# Shaping a minibinder for a family 2 glycosyltransferase

A tryptophan on a helix, one turn from a glutamate, marks this site on a glycosyltransferase family 2 protein from Pseudomonadota. A 91-residue minibinder meets the target with two strands, two helices and their loops. All structures and binding effects here are computed, and none has been measured.

Target: MALFPVFLSVVVVVRNEQSRVAALLSDVCAELSRLASDYELIVVDNASDDGTVGALRALTQIDGLPNLQVYALVKSVDSDTASWVGLENALGDFVAVFDPLVDDIGFLEKMLSVATGGIDVVFAHNEQSPPRGLMHRLGHQAFDVLYKWFA

Starting binder: SLHLIPGNFPEGPGVEKLFDPEDIPALKAYRKILKRLVKADPDESPDAEFVPLSNADPEKRKKMWKKKKKRLRKSIKAVSKVIAALEKRAQ

Predicted complex (target, then binder):
């Protein structure tokens, strides 16, 4: 049973990873199935000139990785632009951009915990609203990751 | 660097009390992302070859896409109300 009852979309940008892409994505899918009750993995190939796209096509077959979608760009672009191709096609309740070479999937779990709100908000008997500082800090953690990426 | 984008913003009375006017720039950045996402059209693909899931259900995906756009529009309205309330409070 997945840790969070959410539909999670994960966007991964790759370029020229022919030898590693199958193993990398297999590991990502294993983690996503553990984290989310439903997921999709969206891979954006940033105009690879090796066998990466061929490897990705093999992975989309019925006996490959479940829930995998691939966008193979015809022309190389910067990584933010490639990420947006994936983001603009994502259906999830939450969408994450994940770089399997540098990002820790365990940190995605922490972000989902914060974002899905396992938080008990304690309302003081004499107050009519939740404590502003606690929700502000939690909201900032979720948006800080997002805001930093676009700043 | 890992980025998580929530697709829903909380609705209802009192939500603006969870934020301060110093949060306005972050809320505006989030809204800008939602506005970009709501404008996306999967039928107008980028200059890219799309390789769908081998077991894809196009009818289900269409329905999910319409539902997502509806949620995004609701969230844009909700965050806009909070931004406006915070801007008024900052005066």
């Amino acid at each position: 049973m997945a840790l969070f009852p959410v539909f999670l979309s994960v966007v991964v940008v790759v370029r020229n990873e022919q030898s590693r892409v199958a193993a990398l994505l297999s590991d990502v899918c294993a983690e996503l199935s553990r984290l989310a009750s439903d997921y999709e993995l969206i891979v954006v190939d940033n105009a690879s000139d090796d066998g990466t796209v061929g490897a990705l096509r093999a992975l989309t077959q019925i006996d490959g990785l479940p829930n995998l979608q691939v966008y193979a760009l015809v022309k190389s672009v910067d990584s933010d632009t490639a990420s947006w191709v994936g983001l603009e096609n994502a259906l999830g309740d939450f969408v994450a951009v994940f770089d399997p070479l540098v990002d820790d999937i365990g940190f995605l779990e922490k972000m989902l915990s914060v974002a899905t709100g396992g938080i008990d908000v304690v309302f003081a008997h004499n107050e009519q609203s939740p404590p502003r500082g606690l929700m502000h800090r939690l909201g900032h953690q979720a948006f800080d990751v997002l805001y930093k990426w676009f700043a | 660097s890992l980025h998580l984008i929530p697709g829903n913003f909380p609705e209802g009375p009192g939500v603006e009390k969870l934020f301060d006017p110093e949060d306005i720039p972050a809320l505006k950045a989030y809204r800008k992302i939602l506005k970009r996402l709501v404008k996306a059209d999967p039928d107008e693909s980028p200059d890219a070859e799309f390789v769908p899931l081998s077991n894809a259900d196009p009818e289900k995906r269409k329905k999910m896409w319409k539902k997502k756009k509806k949620r995004l529009r609701k969230s844009i309205k909700a965050v806009s109300k909070v931004i406006a309330a915070l801007e008024k409070r900052a005066q």

Each round edits the best design so far, called the parent. Edits and numbered positions refer to the binder. Residues with three-letter names belong to the target unless called the binder's.

## The helices and outer loops

Could L27K/F50E/W65R cost the binder some predicted grip? The original residues rest on Phe143, Tyr71 and the Asn89/Leu91 pair, respectively. Yes, the modelled grip loosens. The pose shifts, position 27 leaves Phe143 and position 65 loses Asn89. Charged side chains probably suit these largely nonpolar surfaces poorly.

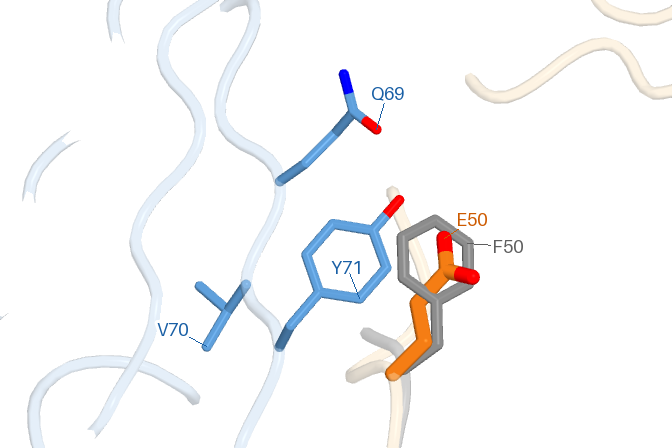
F50E is shown with the old side chain gray, the new one orange, and target Gln69, Val70 and Tyr71 blue. In every panel, a dashed line is a polar contact in that particular model; the text goes by what most predictions agree on, which may be fewer bonds.

In what direction, if any, does L18Y/P42L/P52K move predicted binding? The leucine contacts Pro130 and Met135, while the prolines only graze Asn89 and Thr60. Upward, and this design becomes the parent. In a shifted pose, position 18 loses steady contact, but the binder's Lys52 hydrogen-bonds to Gln69 and lies against Tyr71. Its long stem and polar tip plausibly suit that pair, though no edit is tested alone.

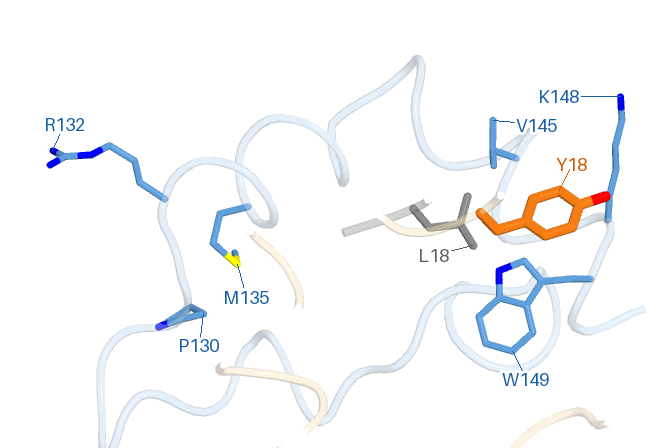
L18Y is shown with target Pro130, Arg132 and Met135.

What happens to predicted affinity with L2H/Y30L/D43A? The leucine nestles among Phe98, Asp103, Phe107, Leu108 and Met111, the tyrosine has no steady partner, and the aspartate hydrogen-bonds to Tyr71. Predicted affinity falls sharply. Histidine bonds to Asp103 but gives up Phe98 and Leu108, and alanine loses the Tyr71 bond. Poorer filling of a greasy pocket may contribute.

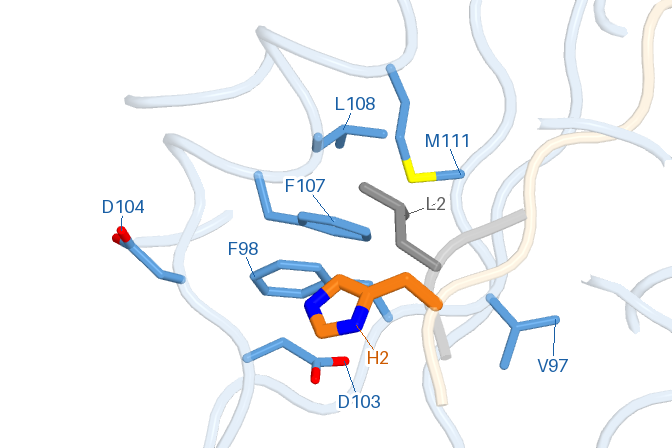
L2H is shown with target Phe98, Asp103, Phe107 and Met111.

How does D43Y/F50M/R71A compare with the parent? The aspartate bonds to Tyr71, the phenylalanine covers Tyr71, Leu73 and Val85, and the arginine holds Asp93 and the Gly92 backbone. It is predicted to underperform. The pose shifts, and methionine keeps the same partners, but the side-chain bonds from positions 43 and 71 vanish, a possible cause.

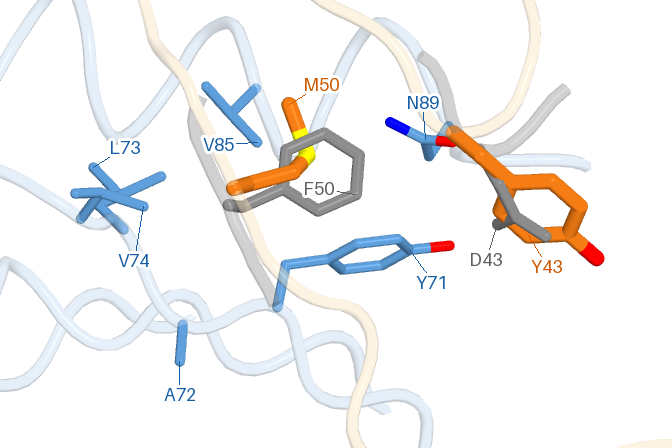
F50M/D43Y is shown with target Tyr71, Leu73, Val85 and Asn89.

Should we expect D23Y/R36L/N55I to leave binding intact? Position 23 has no steady partner, the arginine lies on Trp84 and pairs with Glu88, and the asparagine bonds to the Leu65 and Leu68 backbone. Expect a change for the worse. Tyrosine reaches His136 and isoleucine finds Tyr71, apparently too little to replace the lost salt bridge and hydrogen bonds.

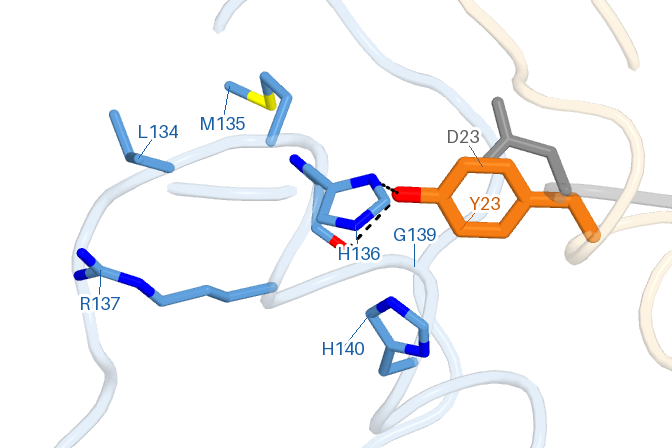
D23Y is shown with target His136 and Gly139.

## The paired strands

Could S1G/F50L/L53F loosen the modelled grip? The serine brushes Val97 and Asp103, the phenylalanine covers Tyr71, Leu73 and Val85, and the leucine meets Arg57 and Val70. No, the predicted grip stays about the same. Position 53 adds Val53, Thr60 and Ala72 while position 50 loses Val85, so the effects may cancel.

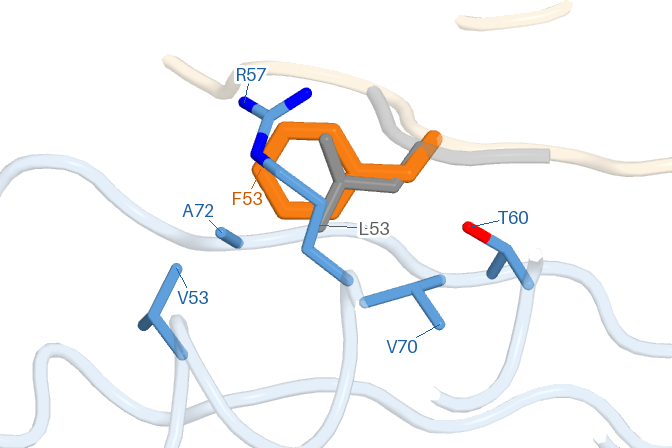
L53F is shown with target Val53, Arg57, Thr60 and Val70.

Which way, if any, does I5Q/D41K/A48K move computed binding? The isoleucine sits on Leu87, position 41 skims Asn89, and position 48 skims Leu73, Val77 and Val85. Downward. Glutamine keeps the backbone bond to Val95 but trades Leu87 for Leu146 and Trp149, while position 48 settles on Thr81 and Val85. A polar amide may fit poorly among position 5's nonpolar neighbours.

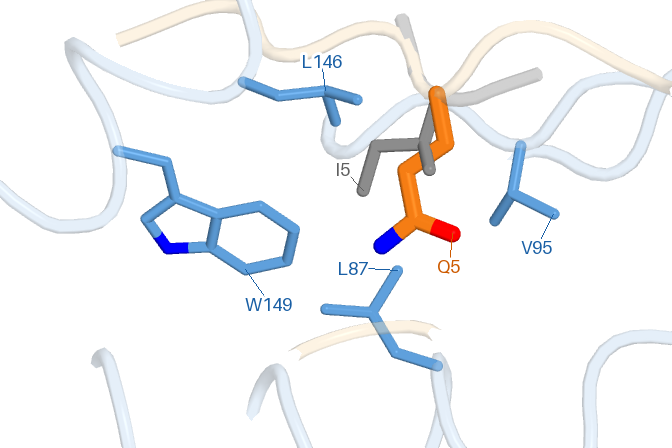
I5Q is shown with target Leu87, Val95, Leu146 and Trp149.

What does F19M/L27H/L53M do to predicted affinity? Of these, only position 53 has steady partners, Arg57 and Val70. Predicted affinity holds roughly steady. Methionine keeps both and the other positions stay unengaged, which probably explains the tie.

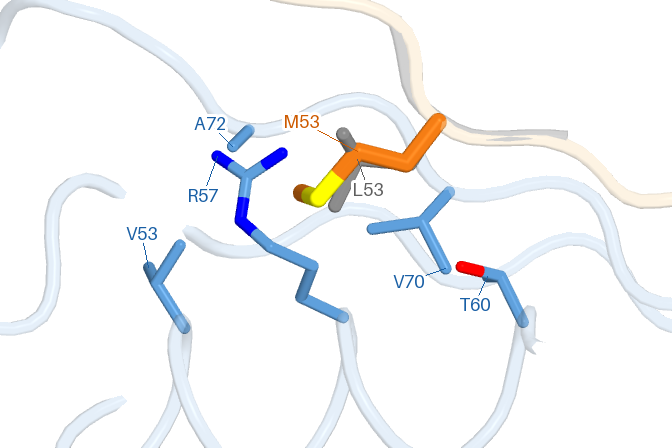
L53M is shown with target Arg57 and Val70.

How does H3F/L53Y/W65F fare against the parent? The histidine pairs with Val97 through its backbone, the leucine meets Arg57 and Val70, and the tryptophan covers Glu88, Asn89 and Leu91. It is predicted to outperform the parent, and replaces it. The binder's Phe3 adds nonpolar packing against Leu87 and Val97, a plausible but unisolated source of the gain. Position 53 keeps its partners and position 65 retains only Leu91. Position 71 loses its salt bridge to Asp93, suggesting that this link is dispensable.

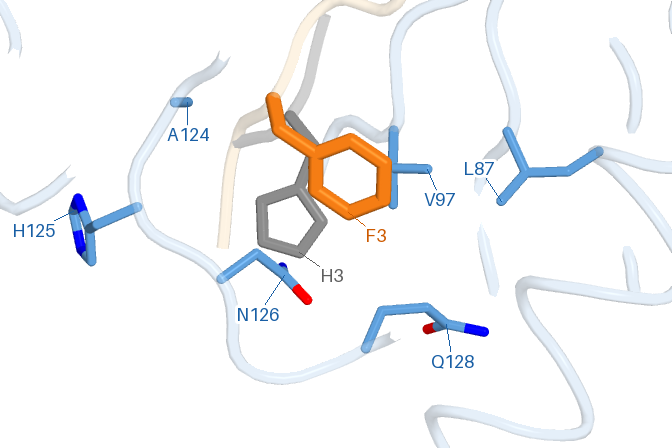
H3F is shown with target Leu87 and Val97.

Could P10L/Y53W/K68E cost some predicted grip? The proline touches Ile119, the tyrosine meets Arg57 and Val70, and the lysine bonds to the Glu88 and Ala90 backbone. Yes, the modelled grip loosens greatly. The pose shifts and position 10 disengages, although tryptophan gains contacts. Glutamate cannot donate the lysine's hydrogen bonds to backbone carbonyls, a likely part of the loss.

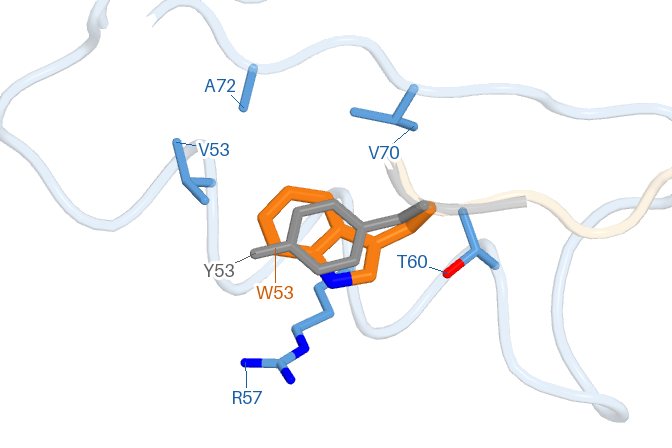
Y53W is shown with target Val53, Arg57, Thr60 and Val70.

Where does D23E/E44D/K52Y take predicted binding? Position 23 is unengaged, position 44 grazes Glu88 and Asn89, and the lysine holds Gln69 and Tyr71. Downward. The new tyrosine moves onto Arg57, Thr60 and Val70, the second strand changes backbone partners, and position 50 leaves Tyr71. The ring may pull the strand out of register by taking its neighbour's place.

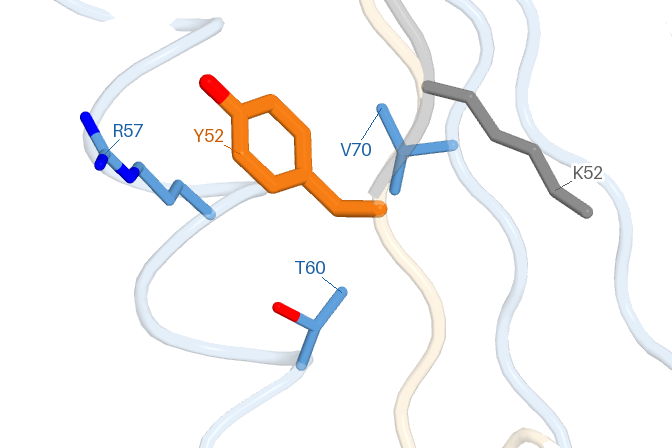
K52Y is shown with target Arg57, Thr60 and Val70, the old binder overlaid on the new pose.

## The nonpolar patch and its surroundings

What happens to computed affinity with L2F/L4N/E44A? Position 2 fills the pocket around Phe107, position 4 contacts Phe94, Ala96, Met111 and Leu112, and position 44 grazes Glu88 and Asn89. Computed affinity falls. The first strand slips, sending position 2 to Leu87 and Val97 and position 3 to Phe94, Leu108 and Met111. Asparagine makes only a backbone bond, perhaps being too polar for the patch.

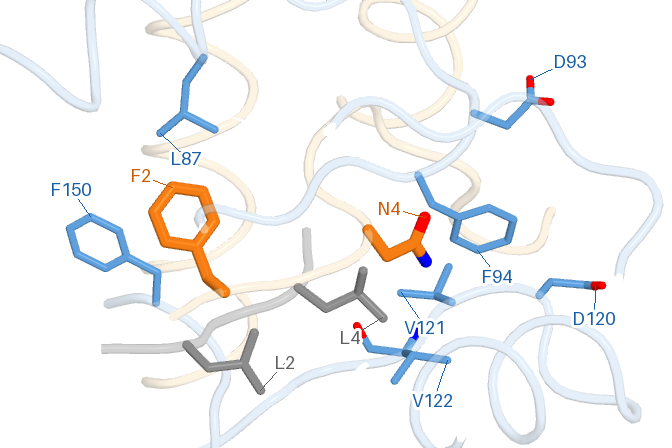
L2F/L4N is shown with target Leu87, Asp93 and Phe94, the old binder overlaid on the new pose.

How does V15I/Y18L/A26Y compare with the parent? The valine brushes Ile119, the tyrosine rests on it, and the alanine has no steady partner. It is predicted to roughly match the parent. None of the new residues makes lasting contact, so position 18's packing seems to matter little.

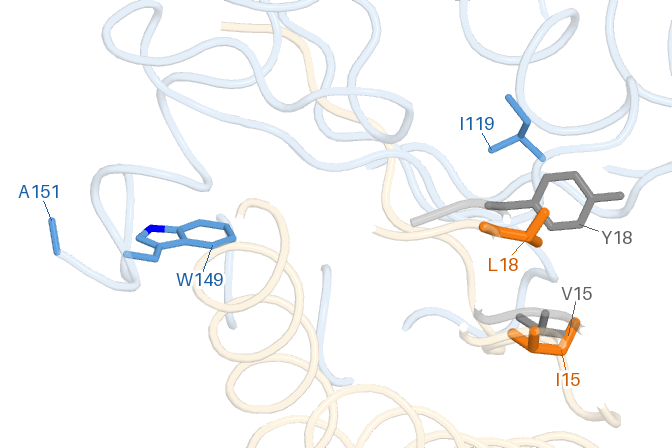
Y18L/V15I is shown with target Ile119, Trp149 and Ala151.

Should we expect R36K/K52N/F65A to change binding? The arginine holds Trp84 and Glu88, the lysine holds Gln69 and Tyr71, and the phenylalanine covers Leu91. Yes, the prediction worsens. Position 36 loses its salt bridge despite staying positive, position 52 trades Gln69 for the Val70 backbone, and alanine scarcely reaches Leu91. All three replacements may lack the necessary reach.

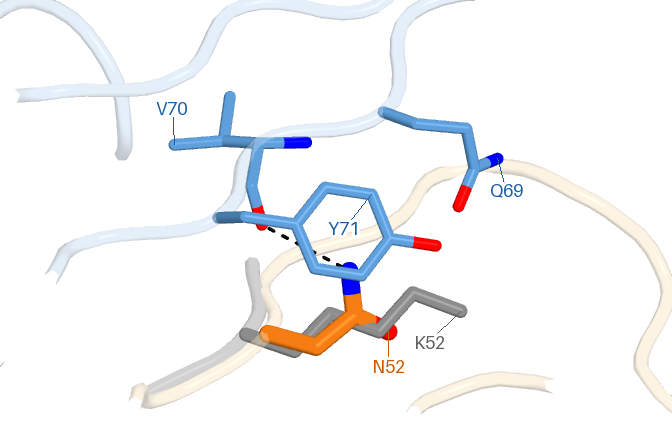
K52N is shown with target Gln69, Val70 and Tyr71.

Could L4I/Y30E/F50I weaken the modelled grip? The leucine sits in the Phe94 patch, the tyrosine is unengaged, and the phenylalanine covers Tyr71, Leu73 and Val85. Yes, the predicted grip loosens. The isoleucines lose Ala96 and Leu73, respectively, and glutamate lands on nonpolar Phe143 and Leu146. Either altered shape or misplaced charge could be responsible.

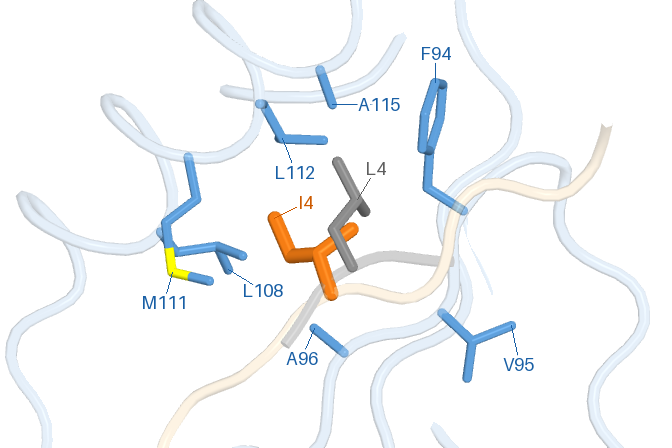
L4I is shown with target Phe94, Ala96, Met111 and Leu112.

In what direction, if any, does L4K/Y53H/F65L move predicted binding? The leucine occupies the Phe94 patch, the tyrosine meets Arg57 and Val70, and the phenylalanine covers Leu91. Steeply downward. Positions 53 and 65 keep their partners, but the pose shifts, lysine abandons the patch and position 2 loses Phe98. The cost of burying a charge is a likely reason.

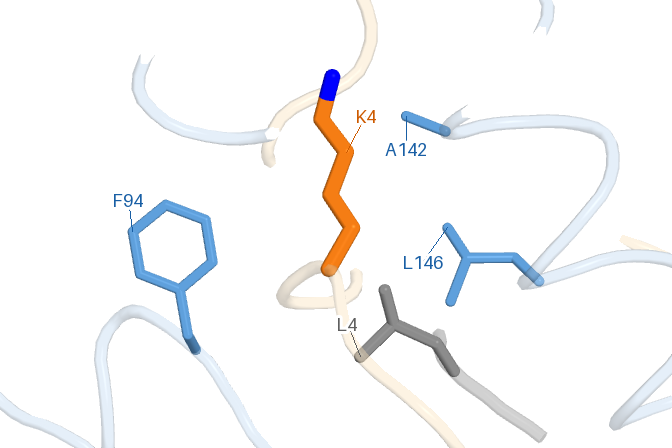
L4K is shown with target Phe94, Ala142 and Leu146, the old binder overlaid on the new pose.

## Where the strands meet the target's helices

What becomes of predicted affinity with Y30F/K52F/Y53I? Position 30 is unengaged, position 52 holds Gln69 and Tyr71, and position 53 meets Arg57 and Val70. Predicted affinity drops sharply. The pose shifts as the binder's Phe52 takes over Arg57 and Val70, leaving isoleucine on Gln69. This echoes the round containing K52Y, again suggesting that a ring here disturbs the register.

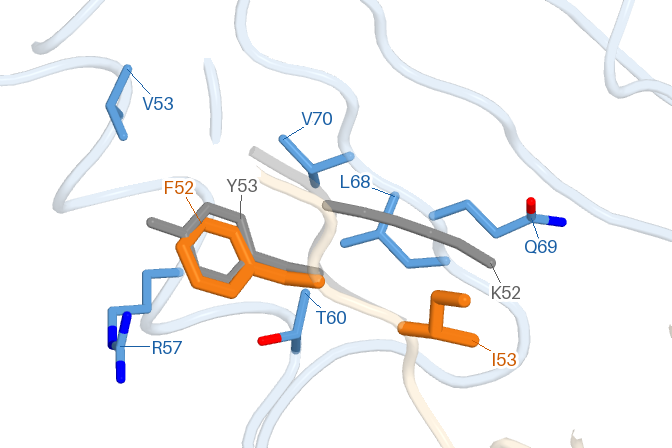
K52F/Y53I is shown with target Arg57, Gln69 and Val70, the old binder overlaid on the new pose.

Should we expect F3H/R36D/A56S to leave binding intact? The phenylalanine lies on Leu87 and Val97, the arginine holds Trp84 and Glu88, and the alanine skims Gln69. Expect a change for the worse. Serine gains a bond to Gln69, but histidine loses Leu87 and aspartate cannot pair with Glu88. Those losses probably outweigh the gain.

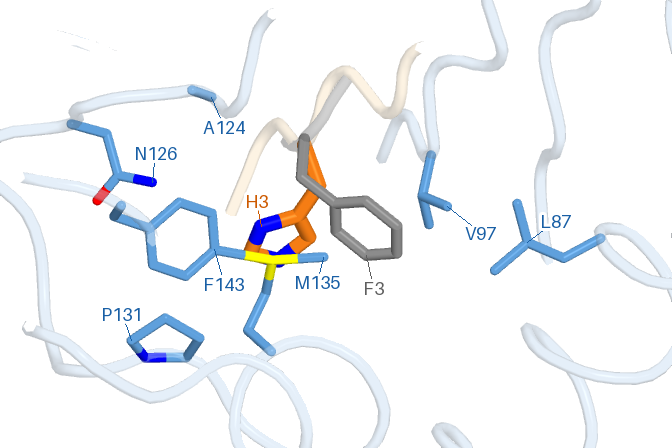
F3H is shown with target Leu87, Val97 and Pro131.

## The whole interface

The best design carries L18Y/P42L/P52K and H3F/L53Y/W65F. It is predicted to bind far better than the start, and its interface is modelled with confidence.

Final binder: SLFLIPGNFPEGPGVEKYFDPEDIPALKAYRKILKRLVKADLDESPDAEFVKYSNADPEKRKKMFKKKKKRLRKSIKAVSKVIAALEKRAQ

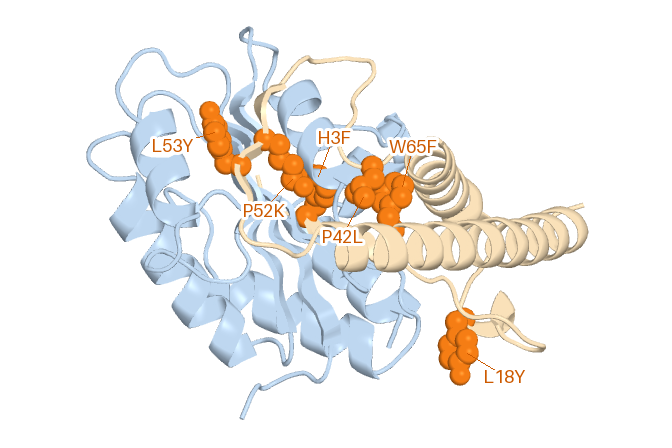
The final complex shows the target in pale blue, the binder in pale orange and the changed side chains as orange spheres.

Because edits come in groups, preferences at single positions are inferences. The predictions favor a nonpolar first strand paired with the target's backbone: leucines at positions 2 and 4 for the surface around Phe107 and Phe94, with phenylalanine at 3 and isoleucine at 5 against Leu87. On the second strand they favor phenylalanine at 50, lysine at 52 beside Gln69 and Tyr71, and tyrosine at 53, where leucine, methionine and phenylalanine also appear to fit.

Around the strands, they favor arginine at 36 for Trp84 and Glu88, aspartate at 43 for Tyr71, asparagine at 55 and lysine at 68 for the target's backbone, and an aromatic ring at 65 over Leu91. They disfavor polar or charged replacements at positions 2 to 5, a ring at 52, and an acid at 36 or 68.